Tuning a nanobody against the response regulator MtrA

The target is the DNA-binding response regulator MtrA from Nitrososphaerota, or one domain of it: MTIRKILIIDDESDIAFVFKIILEEKGFVANVYNDPFIALSGYKPCYYALVMIDLRLPGMTGFELYNQLRKIDNITKICFLTSSEQFHKQYRSNEFQDFDPNLFIQKPVEITVLIDKITKIIEM

The starting binder is a nanobody: QVQLQESGGGLVQAGGSLRLSCTASGRTSSIRAMGWFRQAPGKEREFVATVAWIDGSTDYADSVKGRFTISRDNAKNTVYLQMNSLKPEDTAVYYCAAYSLDKLVIGAGWNYWGQGTQVTVSS

Computed backbone of the complex, before any changes:
């Protein structure tokens, strides 16, 4: 069985840790960065099956990180973790309109819904 | 459900060490992580350290890396926090927390909490 690798970039360490544990229990390998600048400097192009980026990060937004990653990797699937507040702001910001809505996962999320969504994204 | 009991808090001088314990009871078979959080007076609760229950992997807040060590004893359903090189800014109520699969949702925080134990670091 080929083990699919997921990168999680989220400054909330305790939450990212739980995402990692759950994904690993479901058969993935998960790596976590809490600092978007360290994540960028250590990023391996075309290595992950999926990159999960929290929209709120210290020093840059998740969209800014996405743009930086796309400068060096235009193939790897990328999705976003968002809060209810950020989802509401989507109607005030054009940035959300640039992306397929299926690439957003609103926290909190039921485990079965999370796994179903990321599997579909990986297989697109 | 899961009940968590902390112990080991107290008063210690700056530069000293203290060891906290937290024992889980009840329906513990679904526990996947245990950890420590702290709350100083007038401040928001903050993450300190966590350990994955199955494989023992750990994570730490930057403010405690190199000084604090979390460990577990699965046979006793107990997690420990060894706190070395303590500073006055480590003064807080320390809470044990557990994440259990009986909460089928991620991103809403941890689902079981202890009552807390006071740690006071004098200068």

The site combines a largely hydrophobic target helix, flanked by acidic Asp14 and Glu25, with a loop and helix spanning Lys107 to Leu114. Numbering is sequential along each chain, not by an antibody scheme. All structures and outcomes here are computed predictions about the interface, not measurements. Each candidate alters the parent, the best design so far.

Q: Are A33F and A52M together bad news for binding?

A: Yes, the prediction is far worse. The binder's Ala33 in CDR1 grazes target Phe17 and Ile21, and Ala52 in CDR2 rests against them. With both enlarged, no reliable pose emerges. Crowding is plausible, but neither change can be blamed alone.

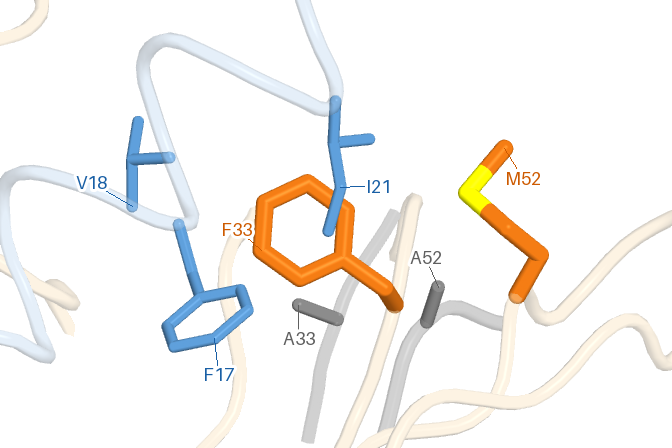
A33F and A52M near target Phe17, Val18 and Ile21, with old side chains gray, new ones orange and target residues blue. Dashes in these pictures mark polar contacts in a single prediction; the text goes by what most predictions agree on, which may be fewer bonds.

Q: Would the I106V candidate outcompete the parent?

A: Yes, it is predicted to, and it becomes the parent. This CDR3 residue keeps its backbone hydrogen bond to target Val109 and its packing against Val18 and Phe19, but gives up Ile22, Ile111 and Leu114. Those losses do not explain the gain, though valine may fit more easily.

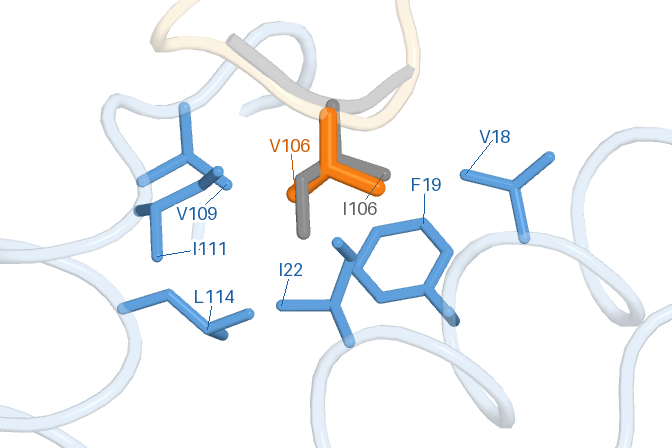
I106V among target Val18, Phe19, Ile22, Val109, Ile111 and Leu114.

Q: Does R32N reduce affinity for the target?

A: Yes, predicted affinity falls sharply. Arg32 in CDR1 forms a salt bridge with target Glu25, which short, neutral asparagine cannot replace. That may be why the candidate has no dependable pose.

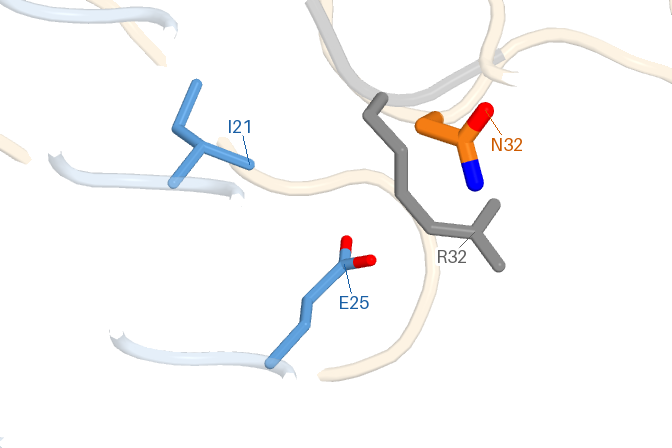
R32N beside target Ile21 and Glu25.

Q: Is R32K bad news for binding?

A: Yes, modelled binding is worse. Lysine preserves both the packing and the salt bridge with target Glu25, so the contacts leave this decline unexplained.

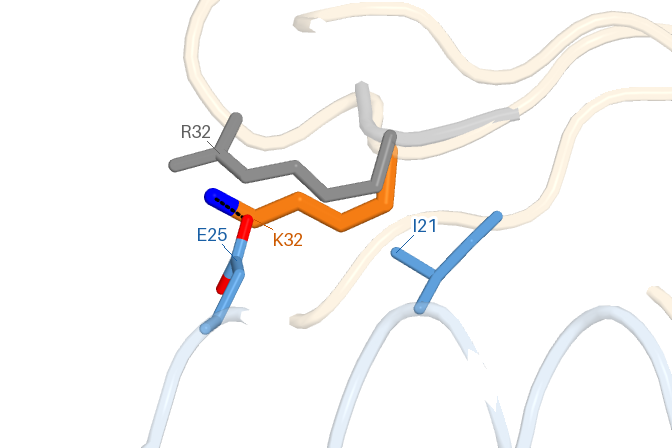
R32K beside target Ile21 and Glu25.

Q: Would A33Y beat the parent to the target?

A: No, it is expected to lose heavily. Tyrosine replaces the small alanine next to target Phe17 and Ile21, and the binder can no longer be placed with confidence. This suggests that position 33 lacks room for a ring.

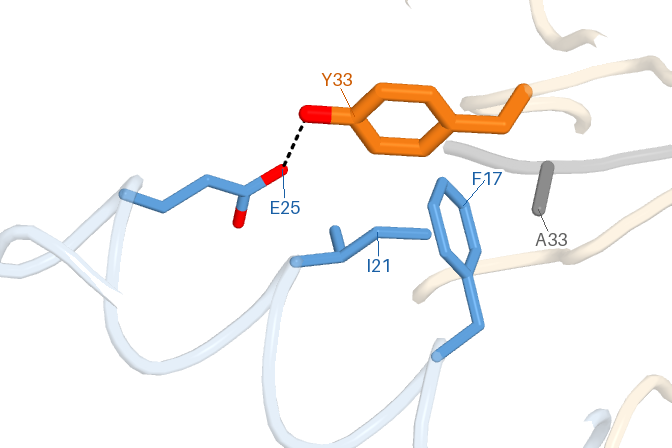
A33Y near target Phe17, Ile21 and Glu25.

Q: Does Y99D lower affinity?

A: Yes, computed affinity decreases. Tyr99 in CDR3 lies against target Val18 and Ile22, whereas aspartate reaches only Val18. A short, charged side chain probably suits this greasy patch poorly.

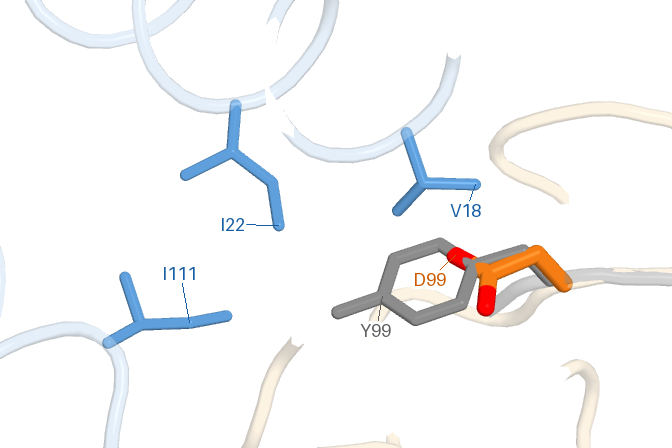
Y99D with target Val18, Ile22 and Ile111.

Q: Is T50V bad news for the binder?

A: No, it is predicted to help, and it is carried forward. Both side chains at this CDR2 position meet target Phe17. Valine swaps a hydroxyl for a methyl of similar size, likely a better neighbor for the aromatic ring.

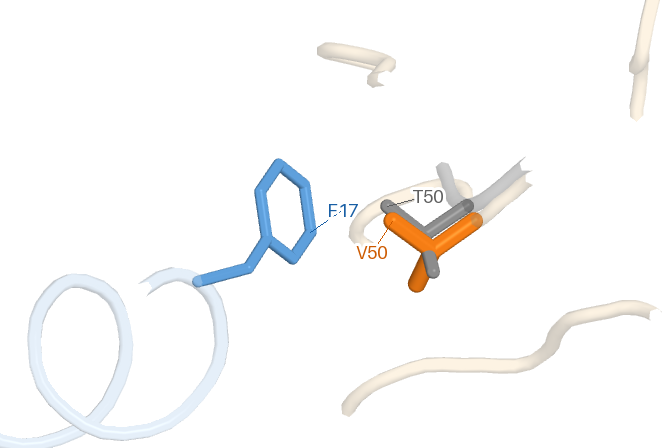
T50V beside target Phe17.

Q: Would the L104N candidate outcompete the parent?

A: Yes, in the prediction it would, and it takes over as parent. Either residue at this CDR3 position makes a backbone hydrogen bond with target Ile111, so the contacts offer no clear reason.

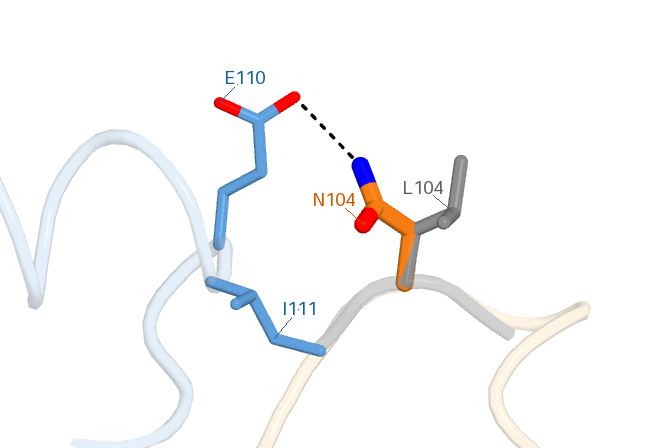
L104N near target Glu110 and Ile111.

Q: Do D59L and G107S together reduce affinity?

A: No, predicted affinity increases, and both are kept. In CDR2, Leu59 retains aspartate's contact with target Phe17 and adds Ser13. In CDR3, Ser107 still skims target Lys107 and Pro108, but no longer Ile15 or Phe19.

Elsewhere, binder Leu101, Asn104 and Val105 gain packing against target Ile22, Ile111 and Pro108, respectively, while binder Val105 and Val106 lose it against target Val109 and Val18. Binder Asp55 also no longer sits close to the like charge of target Glu24. Removing a charge beside Phe17 may help, but the credit cannot be divided.

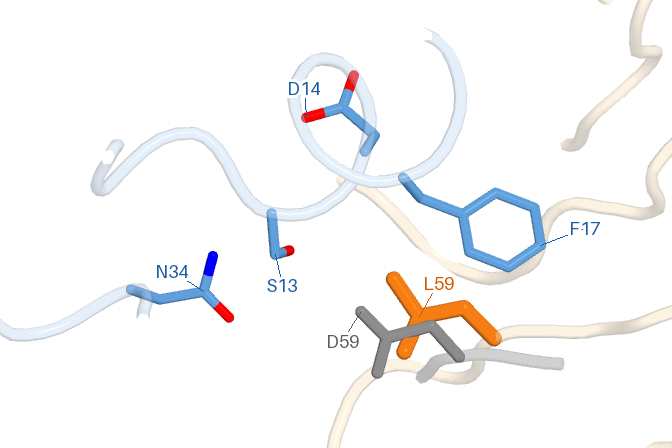
D59L among target Ser13, Asp14, Phe17 and Asn34.

Q: Are L59D and V106G bad news for binding?

A: Yes, modelled binding is far worse. Binder Asp59 keeps target Phe17 but loses Ser13. Gly106 gives up valine's packing against target Phe19, Ile22 and Ile111, and its backbone bonds to Glu110 and Ile111 instead of Val109. The pose shifts, and binder Asn104 loses its backbone bond. The missing hydrophobic anchor is a plausible cause, though this pair does not isolate it.

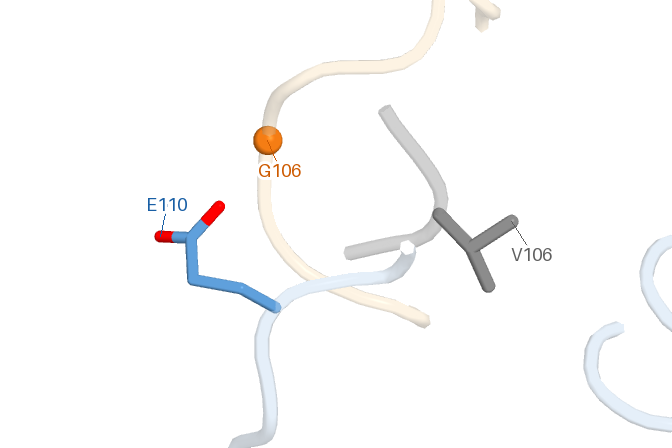
V106G near target Glu110, with the old binder laid onto the new pose.

Q: Would W110T win out over the parent?

A: No, it is predicted to lose by a wide margin. Trp110 in CDR3 hydrogen-bonds to target Asp14 and leans on Val18. Threonine is probably too short to do both, and no convincing pose is found.

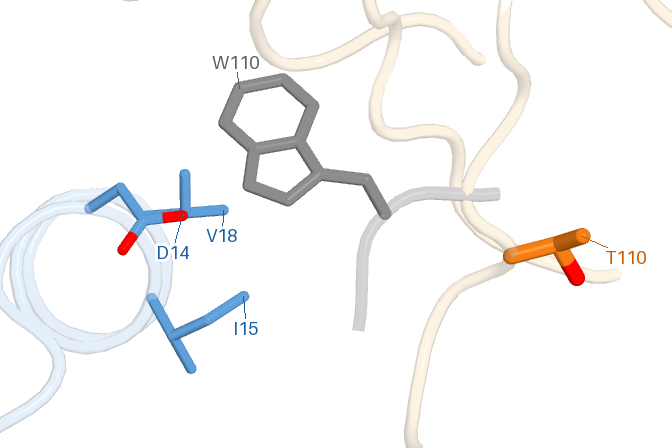
W110T near target Asp14, Ile15 and Val18, with the candidate laid onto the parent's pose.

Q: Does R32K, made in the current parent, reduce affinity?

A: No, computed affinity seems steady, and Arg32 stays. The salt bridge to target Glu25 survives again, although binder Leu101 loses contact with target Ile22. The cost of lysine apparently depends on the rest of the binder.

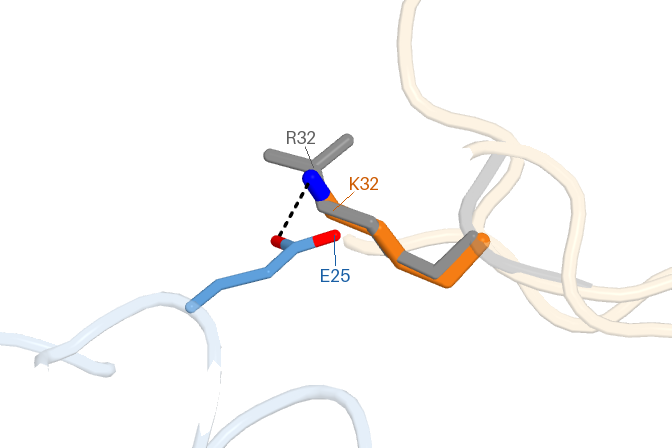
R32K beside target Glu25.

Q: Is V50I bad news for binding?

A: No, it is predicted to be neither good nor bad, so Val50 remains. Isoleucine keeps target Phe17 and also reaches Asp14, an acidic residue that may offer little to extra hydrocarbon.

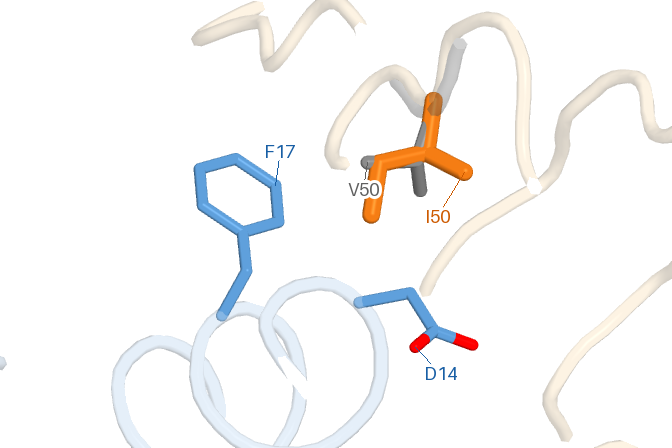
V50I with target Asp14 and Phe17.

Q: Would the V106A candidate outcompete the parent?

A: No, it is expected to fall far behind. Alanine holds the backbone bond to target Val109 but loses valine's packing against Phe19, Ile22 and Ile111. The bond alone appears insufficient without a side chain that fills this hydrophobic patch.

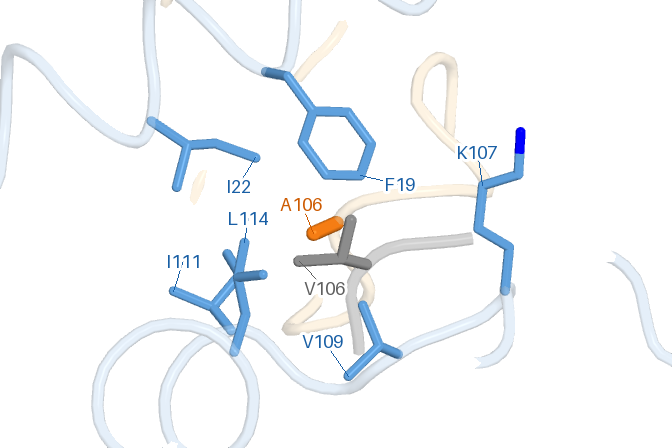
V106A among target Phe19, Ile22, Val109 and Ile111.

Q: Does I54P weaken affinity?

A: No, modelled affinity is about level, and the parent stands. Ile54 in CDR2 only brushes target Glu25, while proline settles against both Ile21 and Glu25. The closer contact brings no evident benefit.

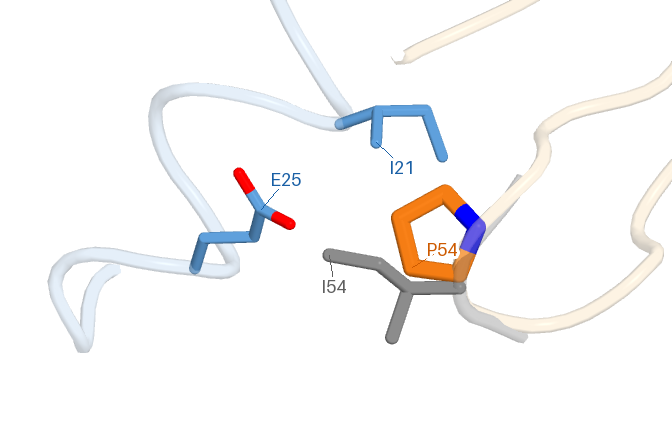
I54P beside target Ile21 and Glu25.

Q: Is S57I bad news for the binder?

A: No, the prediction hardly moves, and Ser57 stays. Isoleucine turns a glancing CDR2 contact with target Phe17 into packing, but other binder residues may already cover that ring well enough.

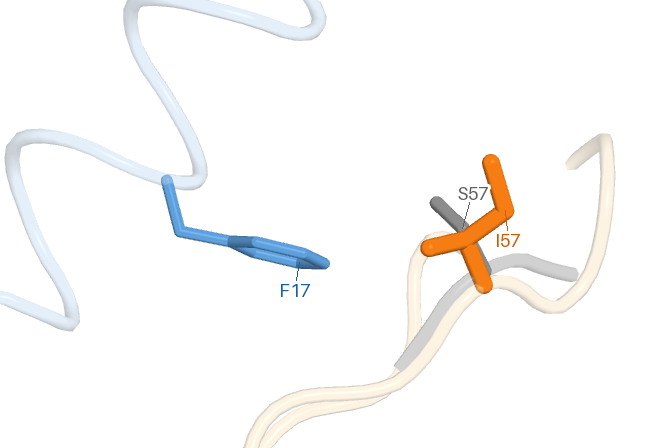
S57I beside target Phe17.

Q: Would V51E with L59Y outcompete the parent?

A: No, it is predicted to lose badly. In the parent's CDR2, Val51 scarcely meets target Phe17, and Leu59 lies against Ser13 and Phe17. The candidate has no trustworthy pose. The new charge, the larger ring or both could be responsible.

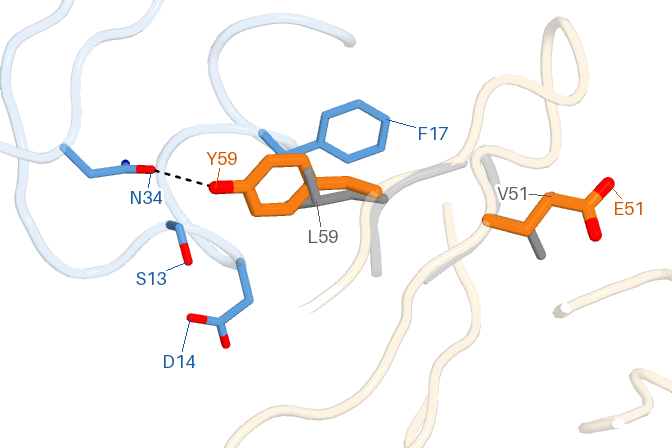
L59Y and V51E near target Ser13, Asp14, Phe17 and Asn34.

The best design carries T50V, D59L, L104N, I106V and G107S. It has a confidently modelled interface and is predicted to bind far better than the start: QVQLQESGGGLVQAGGSLRLSCTASGRTSSIRAMGWFRQAPGKEREFVAVVAWIDGSTLYADSVKGRFTISRDNAKNTVYLQMNSLKPEDTAVYYCAAYSLDKNVVSAGWNYWGQGTQVTVSS

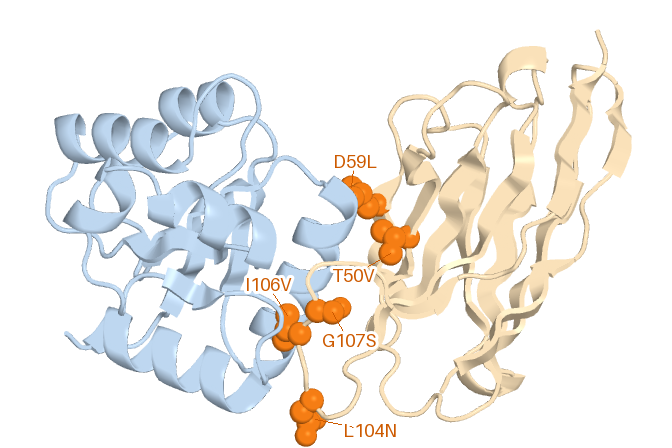
The final complex, with the target pale blue, the binder pale orange and side chains that differ from the start as orange spheres.

The predictions favor a binder that covers the target's hydrophobic helix and meets the acid at each end. Binder Val50, Ala52 and Leu59 give target Phe17 nonpolar company, and Tyr99 covers target Val18 and Ile22. At one end, binder Trp110 hydrogen-bonds to target Asp14, which framework Phe37 and Phe47 also contact. At the other, target Glu25 calls for a positive charge at binder position 32, with arginine more dependable than lysine.

In CDR3, the backbones of Asn104 and Val106 bond to target Ile111 and Val109. Size matters at position 106, where valine fares better than isoleucine and far better than alanine. The predictions argue against a ring at binder position 33, asparagine at 32, aspartate at 99, threonine at 110 and the combination of Glu51 with Tyr59. Extra contact from Ile50, Pro54 or Ile57 is tolerated but brings no predicted gain.